# An antibody Fv against Lep d 2

Our target is a protein from the mosquito Culex pipiens, annotated as mite group 2 allergen Lep d 2. The site we will look at combines a basic patch on its strands with a glycine-rich loop and a hydrophobic loop.

Here is the target: MLKFILVVLVPVLVKSDSASFRACPNGAPAPASVTIQGCSVPPCILRRGQTLKAEVRGIVSPVSTENVQAYTRISLGGVSLGIVMPEELVDACKVIQCPVEAGVALNYTFSYPALYLPILHINVKVRFGLQAGTTQIGCVEFDGIVL

And here is the starting Fv: VH: EVQLVQSGPELKKPGASVKVSCKASGYTFTNAVINWVRQAPGQGLEWMGWIYIETRKPTYADDFKGRFVFSLDTSVSTAYLQISSLKAEDTAVYYCERIRRGSNWGQGTLVTVSS VL: DIQVTQSPSSLSASVGDRVTITCITSTDIQNYLNWYQQKPGKVPKLLISGADTLKPGVPSRFSGSGSGTDFTLTISSLQPEDVATYYCLQDDESIRTFGQGTKVEIK

Modelled complex:
């Protein structure tokens, strides 16, 4: 019997194909799975300046679109830290094949190099998402600890 | 106990400058964000922007880009708001708010701009 | 820019009444909405963050709900000490926006 004490000390069984995540509270479609590089079980340890990668699989867009924008949000106790996707990373069509067709699954790796974390020693919620204008294509949320 | 103490009221003429201070006590002046909020007489709250203490990097709301400058002096645990080329419509109470694991407000600083 | 419309602008209610204040945003802000209280002559105080999370020391008669564009602050049983102006704050992007405020008074 394997016991998990995620908040304290206990080593856990690692599943490389799935990490705990939540749907975003905006109705965005949840993807099939998420793999967070260097983090098997949230809360994930986050360090200033690291590259944060999250491979998100099975994103199914509700619309067909020629343009897809990537976004990120990081918050502390429900208060935003004003951290947004760097401008050069907003155009997801540089990485995925666009146009995107409604109902067709896609995969996307969110890669946030040089993670900007201006407040240390806090618990955060991290969100990564794709959108077309105001229409949400997919979004995930997971917990982090900034060290 | 975290306390933010702001400088006293200011009476200025149009075209002058003012510097409002917000001094922190009861904690280390690190790892937090300082918001600046304006409240004109009889009006609601207006977010002006914020500055991160560790990076000293400010962000301003659009209406506050230009004449409004946030700065810090960490040696005296103090955040500053400087307003240049004062106008009558800058008459307001100016608040600082510190956010880290909670929210703490300064008592406000009344700036009156009158000829 | 995200527009925030808060209603009503003012209300009067009796002690013990249920009070409801709403904020509507022009775009989907997920749950990035906070509620502040400013008592007469006092500094603002954060009551609720993340649409529904009560801050420590806030009485349980306060609650928040909503997501997306429609948000509600509820005072389940109004008390004399709740006389204040209440503000919502949208907090989704790098820019924050206060609602216009709701002045709550006792009849």
């Amino acid at each position: 019997m394997l016991k998990f004490i995620l908040v304290v000390l206990v080593p856990v069984l690692v599943k490389s194909d799935s990490a705990s995540f939540r749907a975003c509270p905006n109705g965005a479609p949840a993807p099939a799975s998420v793999t967070i590089q260097g983090c098997s079980v949230p809360p994930c340890i986050l360090r200033r300046g690291q590259t944060l990668k999250a491979e998100v699989r099975g994103i199914v867009s509700p619309v067909s679109t020629e343009n897809v924008q990537a976004y990120t949000r990081i918050s502390l106790g429900g208060v935003s830290l004003g951290i947004v996707m760097p401008e050069e990373l907003v155009d997801a069509c540089k990485v995925i094949q666009c146009p995107v067709e409604a109902g067709v699954a896609l995969n996307y790796t969110f890669s946030y190099p040089a993670l900007y974390l201006p407040i240390l020693h806090i618990n955060v919620k991290v969100r990564f998402g794709l959108q077309a204008g105001t229409t949400q294509i997919g979004c995930v949320e997971f917990d982090g600890i900034v060290l | 106990e975290v306390q933010l103490v702001q400088s006293g009221p200011e009476l200025k003429k149009p075209g002058a400058s003012v510097k409002v201070s917000c001094k922190a006590s009861g904690y280390t002046f690190t790892n937090a964000v300082i918001n600046w909020v304006r409240q004109a007489p009889g009006q609601g709250l207006e977010w002006m922007g914020w500055i991160y203490i560790e990076t000293r990097k400010p962000t301003y709301a659009d209406d506050f880009k230009g004449r409004f400058v946030f700065s810090l002096d960490t040696s005296v645990s103090t955040a500053y708001l400087q307003i240049s080329s004062l106008k009558a419509e800058d008459t307001a109470v100016y608040y600082c708010e510190r956010i880290r694991r909670g929210s703490n407000w300064g008592q406000g600083t009344l700036v009156t701009v009158s000829s | 820019d995200i527009q925030v419309t808060q209603s009503p602008s003012s209300l009067s209610a009796s002690v013990g009444d249920r009070v409801t204040i709403t904020c509507i945003t022009s775009t989907d802000i997920q749950n990035y909405l906070n509620w502040y209280q400013q008592k007469p002559g006092k500094v603002p105080k954060l009551l609720i963050s993340g649409a529904d999370t009560l801050k420590p020391g806030v009485p349980s008669r306060f609650s928040g709900s909503g997501s997306g564009t429609d948000f509600t602050l509820t005072i389940s049983s109004l008390q004399p000490e709740d006389v204040a102006t209440y503000y919502c704050l949208q907090d989704d992007e790098s820019i924050r926006t206060f609602g216009q405020g709701t002045k709550v008074e006792i009849k």

Numbering is sequential along each chain and follows no antibody scheme. I mark antibody residues as heavy or light, so all others belong to the target. The basic patch includes R73, K125 and R127, the glycine-rich loop spans L76 to V84, and the hydrophobic loop carries Y116, P118, I119 and L120.

Every structure and every effect on binding is computed by a prediction model, and none is measured. Each variant is made from the best design so far, which I call the reference.

## Along the glycine-rich loop

We begin with heavy Y52F, light Y32K and light D91Y. Heavy Y52 hydrogen-bonds to the L81 backbone and rests against Y116, P118 and I119. Light Y32 lies against R73 and R127, bonding to the latter, while light D91 holds S80 through packing and hydrogen bonds.

With these substitutions, the Fv is predicted to bind far less readily. The model finds no reliable placement for it, so there are no new contacts to read. A lysine facing arginines is one suspect, but we cannot separate the three changes.

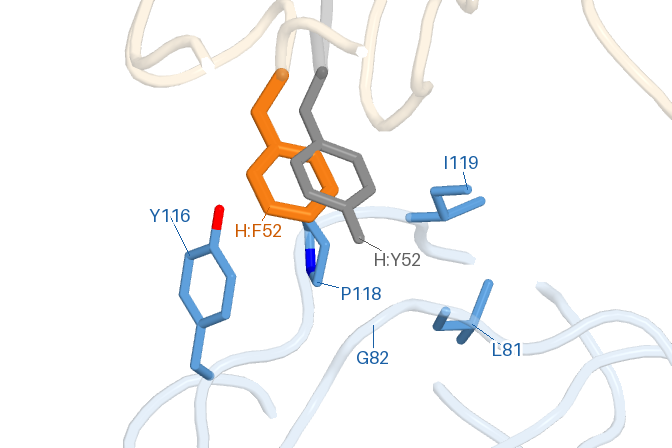
Heavy Y52F is overlaid on the reference pose near L81, Y116 and P118, with the old side chain gray, the new one orange and target residues blue. These views use one predicted model apiece and draw its polar contacts as dashes; some don't hold up in repeat predictions, and the text doesn't count them.

Next come light S49I and light D91R. The serine, a framework residue, bonds to the G77 backbone and sits against G78, and the aspartate holds S80. Versus the reference, predicted binding is far worse, and the pose is uncertain. Both replacements are larger and may crowd the loop.

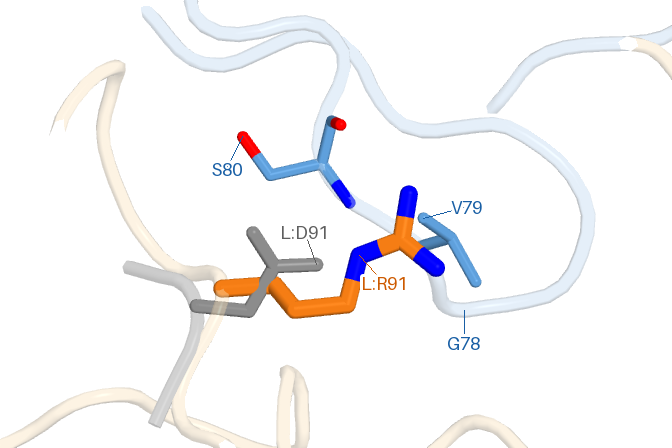
Light D91R is overlaid on the reference pose beside G78, V79 and S80.

Now the Fv is altered by light D91E alone, which lengthens the partner of S80 by one methylene and keeps its charge. The modelled grip is thereby greatly loosened. Glutamate still hydrogen-bonds to S80, but its packing moves to V79, and light S49 no longer rests on G78. I infer that charge is not enough here and that the fit of aspartate matters.

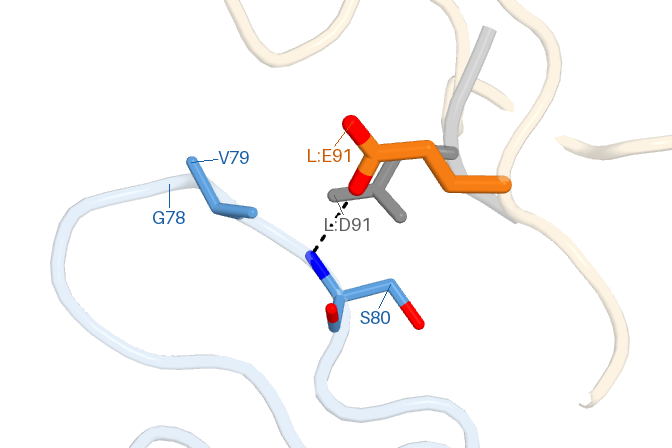
Light D91E is shown with G78, V79 and S80.

Consider a shorter side chain, light D91S, together with heavy W50Y and light D28T. Besides the S80 contact, this involves a tryptophan lying on L81 and G82 and an aspartate grazing N26. For this target, the variant is predicted to be a worse binder than the reference.

Light S91 keeps only a bond between its backbone and that of S80, heavy Y50 just brushes L81, and light T28 reaches T134. Light Q30 gains contacts, but the heavy chain loses some with V79, I119 and L120. Thinner packing along the loops may explain the loss.

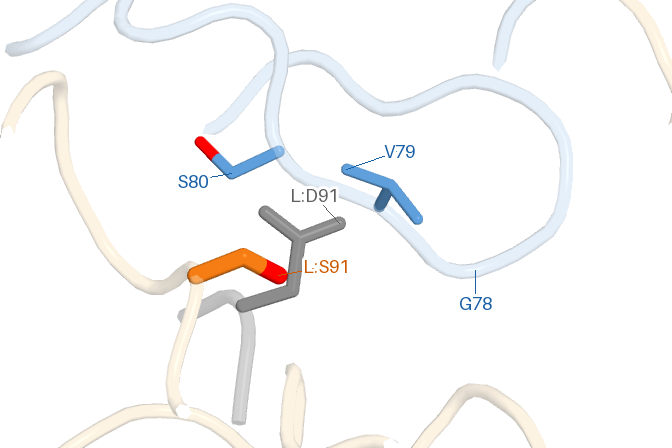
Light D91S appears beside G78, V79 and S80.

Now take light N31Y and light S49K. The asparagine touches P25 and hydrogen-bonds to R127, and the serine meets G77 and G78. Think of this pair as a large downgrade to predicted binding. No dependable pose emerges, so crowding by the longer side chains is only a guess.

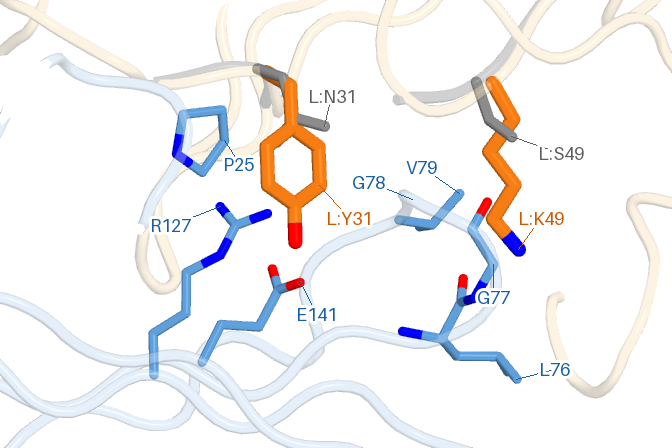
Light N31Y and light S49K are overlaid on the reference pose near P25, G77, G78 and R127.

## Between the two loops

The next variant carries heavy T55I and light D28S. The threonine, in CDR-H2, rests on Y116 and P118, while the aspartate only skims N26. Make these substitutions, and recognition of the target is predicted to improve.

Heavy I55 sits against P118, and light S28 has no stable contact. Heavy N31 takes over from heavy V33 in packing against I119, and light Q30 gains a bond to N26. Isoleucine plausibly suits this nonpolar surface, though neither change is tested alone. Both enter the new reference.

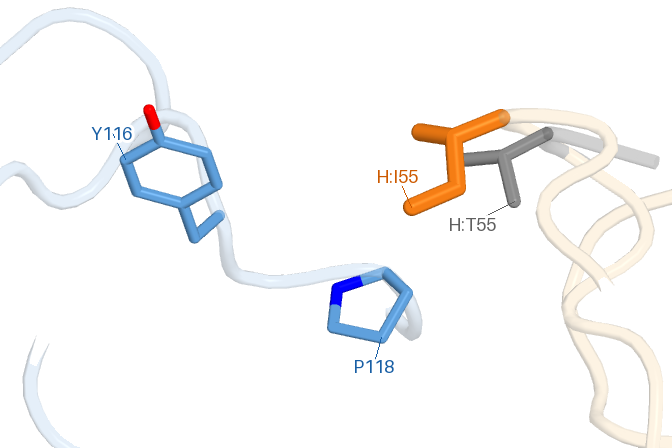
Heavy T55I is shown with Y116 and P118.

Heavy V33G removes a side chain that now only brushes I119, and it comes with light D91E at the S80 contact. Carrying both, the Fv is expected to bind far less readily. It cannot be placed with confidence, but the result agrees with what we saw for light D91E alone.

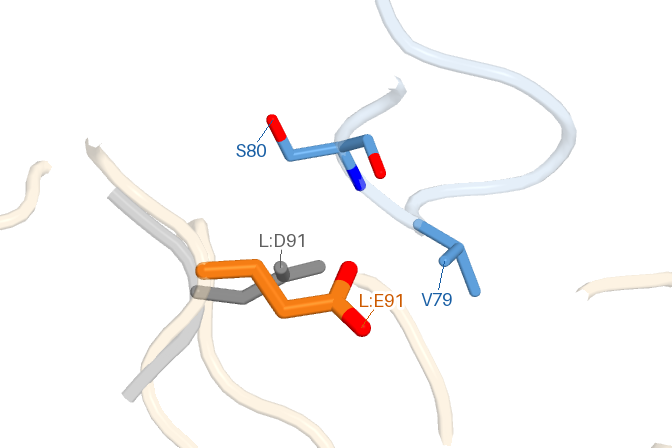
Light D91E is overlaid on the reference pose beside V79 and S80.

Next are heavy N31P, heavy Y52F and heavy R101F. Each original residue hydrogen-bonds to target backbone, at L120, L81 and H121 respectively. The asparagine also lies against I119 and L120, and the tyrosine against P118 and I119. Against the reference, this variant is predicted to bind worse.

Proline keeps I119, heavy F52 keeps P118, and heavy F101 merely grazes L76. Those backbone bonds are gone, a likely cost of side chains that cannot donate hydrogen bonds.

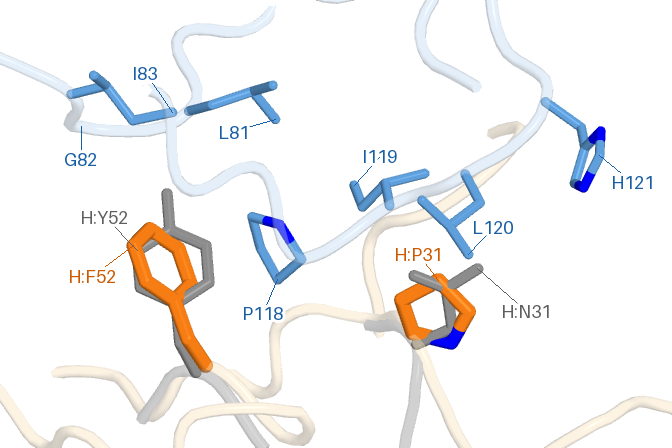
Heavy Y52F and heavy N31P are shown with L81, P118, I119 and L120.

## The basic patch

We turn to light S28D, light N31D and light D92E. Light S28 has no steady partner, light N31 meets P25 and R127, and light D92 forms a salt bridge with R73. Altered in this way, the Fv has a tighter predicted grip.

Light D31 keeps P25 and forms salt bridges with K125 and R127. Light E92 retains the R73 bridge and adds a bond through its own backbone. The restored light D28 skims N26, to which light Q30 loses its bond. Better charge matching is the likely reason, although no single substitution can claim the gain. This becomes the reference.

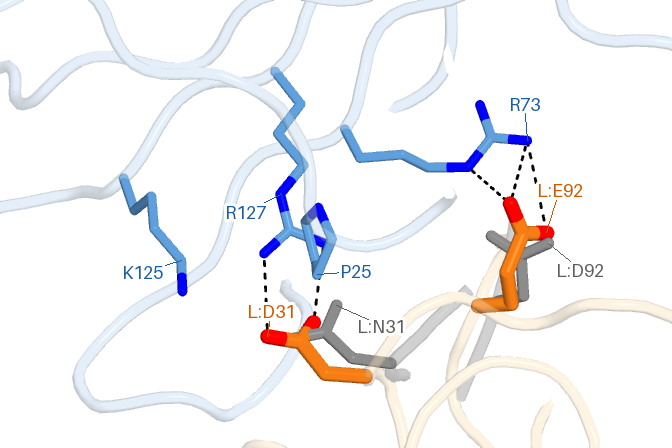
Light N31D and light D92E are shown with P25, R73, K125 and R127.

## Loop backbones and their neighbours

Heavy N31L replaces the asparagine that lies on I119 and L120 and bonds to the L120 backbone. For our target, this is predicted to be a far worse binder than the reference. Leucine keeps only the L120 packing, and heavy Y52 loses I119, though light Q30 regains its N26 bond. Even a hydrophobic loop has a polar backbone, which leucine's side chain cannot satisfy, and that may be the cost.

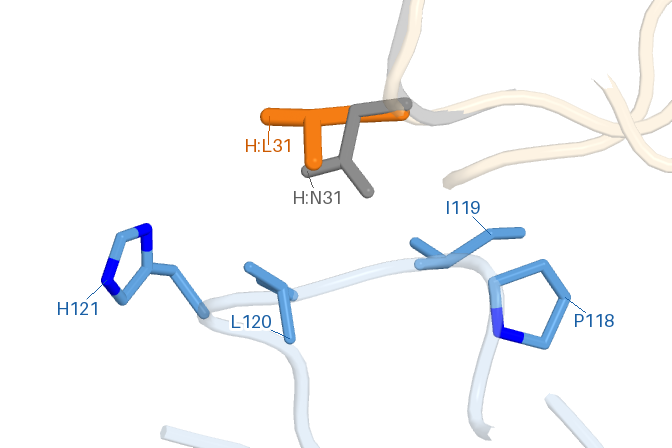
Heavy N31L is shown with P118, I119, L120 and H121.

Light S49G removes the small side chain that meets G77 and G78. Think of it as roughly neutral for predicted binding, so the reference keeps serine. Glycine makes only glancing contact with those residues, and heavy N31 loses its I119 packing. The serine's hydrogen bond appears dispensable.

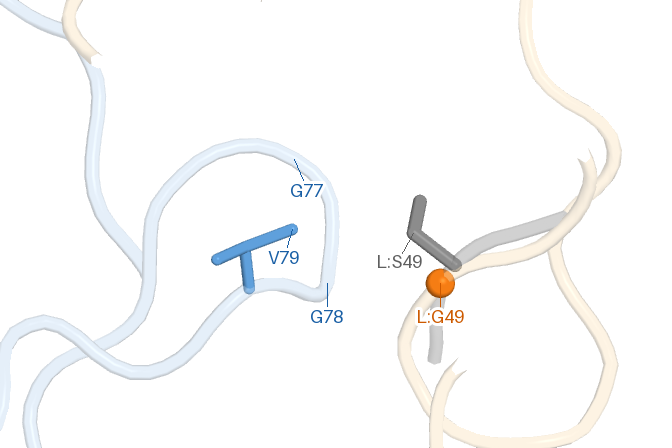
Light S49G is shown with G77, G78 and V79.

Now we combine heavy Y52M, heavy E54Y and heavy R100M. The tyrosine links the L81 backbone with P118 and I119, the glutamate forms a salt bridge with R48, and the arginine bonds to the backbone of L120 and H121. Should all three change, recognition is expected to deteriorate sharply.

Heavy M52 moves to I83, heavy Y54 meets R48 through packing and a hydrogen bond, and heavy M100 scarcely reaches L76 and L120. Light Y32 also loses its bond to R127. Giving up several polar anchors together probably accounts for the drop.

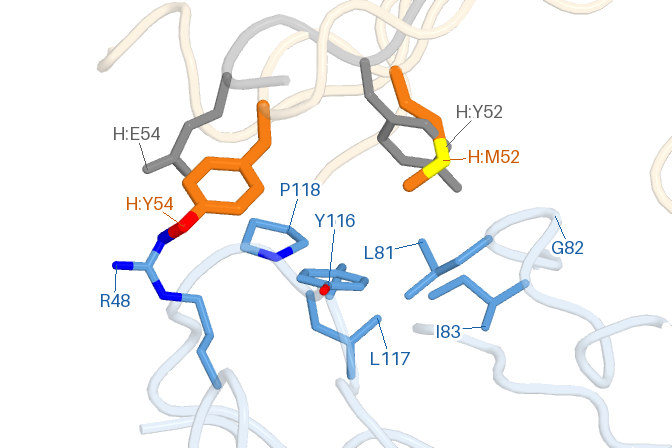
Heavy Y52M and heavy E54Y are shown with R48, L81, I83 and P118.

Heavy N31G removes the side chain at I119 and L120, while light R96L replaces an arginine that just reaches V79. So changed, the Fv is predicted to bind much less readily. There is no trustworthy pose to explain this, though the missing asparagine is a reasonable suspect.

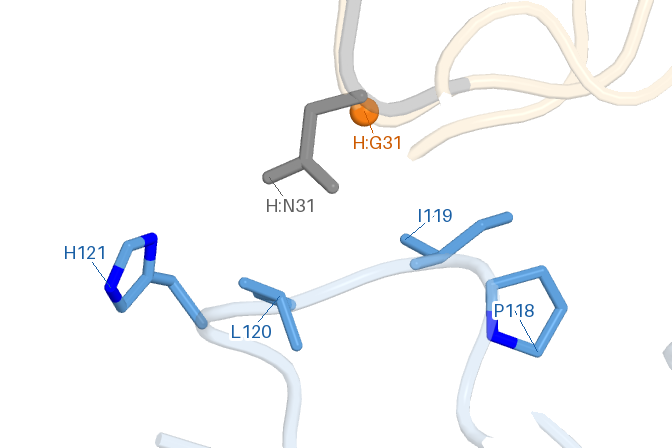
Heavy N31G is overlaid on the reference pose near I119, L120 and H121.

Heavy N31T changes that same contact, this time with light E92K at the R73 salt bridge. Compared with the reference, computed binding is far worse. Threonine only brushes I119 and L120, and lysine leaves R73 to graze S80. Heavy R100 loses its backbone bonds and light Q30 its N26 packing, although light D28 gains T134. Charge repulsion and a weaker hold on the hydrophobic loop may both contribute.

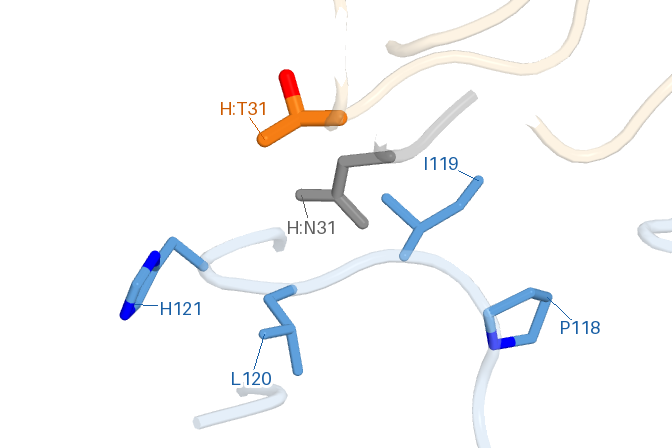
Heavy N31T is shown with P118, I119, L120 and H121.

Light K55E reverses the charge of a CDR-L2 residue that hydrogen-bonds to the G77 backbone. The predicted grip is thereby tightened, and this variant becomes the reference.

Glutamate itself has no lasting target contact. Elsewhere, heavy V33 gains P118 and I119, heavy Y52 trades I119 for Y116, and heavy R100 loses its backbone bonds. These contacts offer no clear explanation. Perhaps a more negative Fv suits a site with several basic residues.

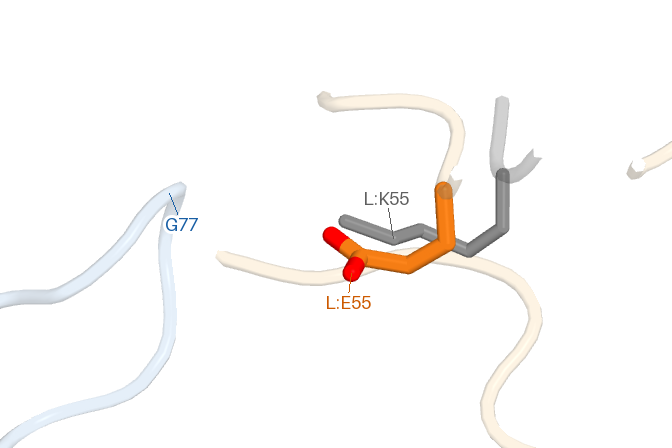
Light K55E is shown with G77.

Heavy N31E puts a longer, charged side chain where asparagine holds I119 and L120. Toward this target, the variant is predicted to be a far poorer binder than the reference. Glutamate bonds to H121 instead. Heavy R100 also bonds to H121 and light Y32 gains S80, but other heavy-chain packing against Y116, P118 and I119 is lost. Asparagine's short reach and backbone bond again seem hard to replace.

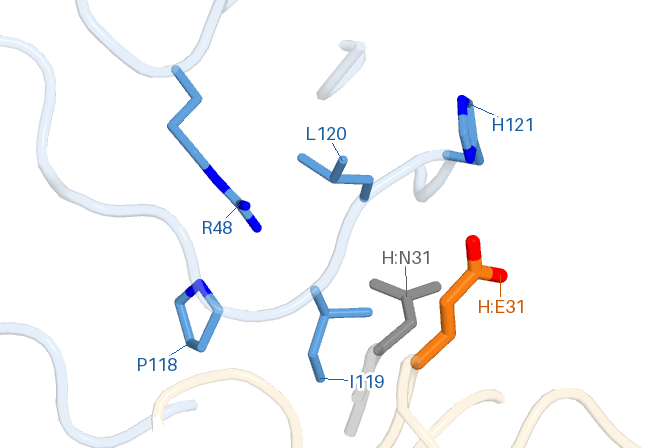
Heavy N31E is shown with R48, I119, L120 and H121.

Now take heavy I55T, light D31N and light D91S. In the reference, the isoleucine rests on Y116, light D31 pairs with R127, and light D91 holds S80. Count this combination as a large downgrade to predicted binding.

Threonine touches Y116 and P118, and asparagine meets P25 and R127 without a salt bridge. Serine bonds to the G78 and S80 backbones and leans on V79, while several heavy-chain contacts rearrange. The lost charges and altered hold on S80 probably matter, but we cannot divide the blame.

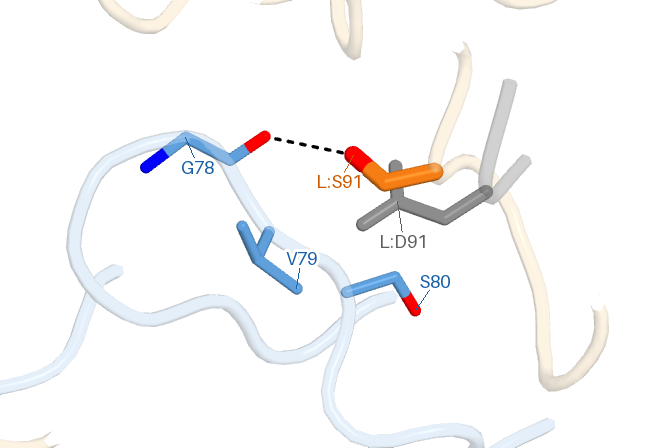
Light D91S is drawn with G78, V79 and S80.

## The whole interface

The best design overall carries heavy T55I, light N31D, light K55E and light D92E. It is predicted to bind far better than the start, and its interface is modelled with confidence.

Here is its sequence: VH: EVQLVQSGPELKKPGASVKVSCKASGYTFTNAVINWVRQAPGQGLEWMGWIYIEIRKPTYADDFKGRFVFSLDTSVSTAYLQISSLKAEDTAVYYCERIRRGSNWGQGTLVTVSS VL: DIQVTQSPSSLSASVGDRVTITCITSTDIQDYLNWYQQKPGKVPKLLISGADTLEPGVPSRFSGSGSGTDFTLTISSLQPEDVATYYCLQDEESIRTFGQGTKVEIK

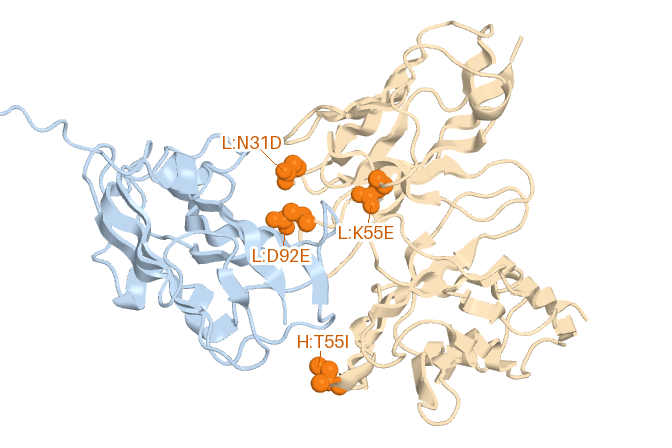
The final complex shows the target in pale blue and the Fv in pale orange, with side chains that differ from the start as orange spheres.

So what does this target want? At the basic patch, the predictions favor acidic partners, with light D31 facing R127 and light E92 and light E93 facing R73, while light Y32 lies against both arginines. Heavy E54 similarly pairs with R48, and glutamate is favored at light position 55 even without steady contact.

Across the loops, they favor aromatic and nonpolar packing from heavy V33, heavy W50, heavy Y52 and heavy I55, although the evidence there comes from combined substitutions. The clearest preferences are for two short polar side chains that reach target backbone, heavy N31 at L120 and light D91 at S80.

The predictions therefore favor keeping that asparagine and aspartate, leaving light position 49 small, and avoiding new positive charge opposite the target's arginines.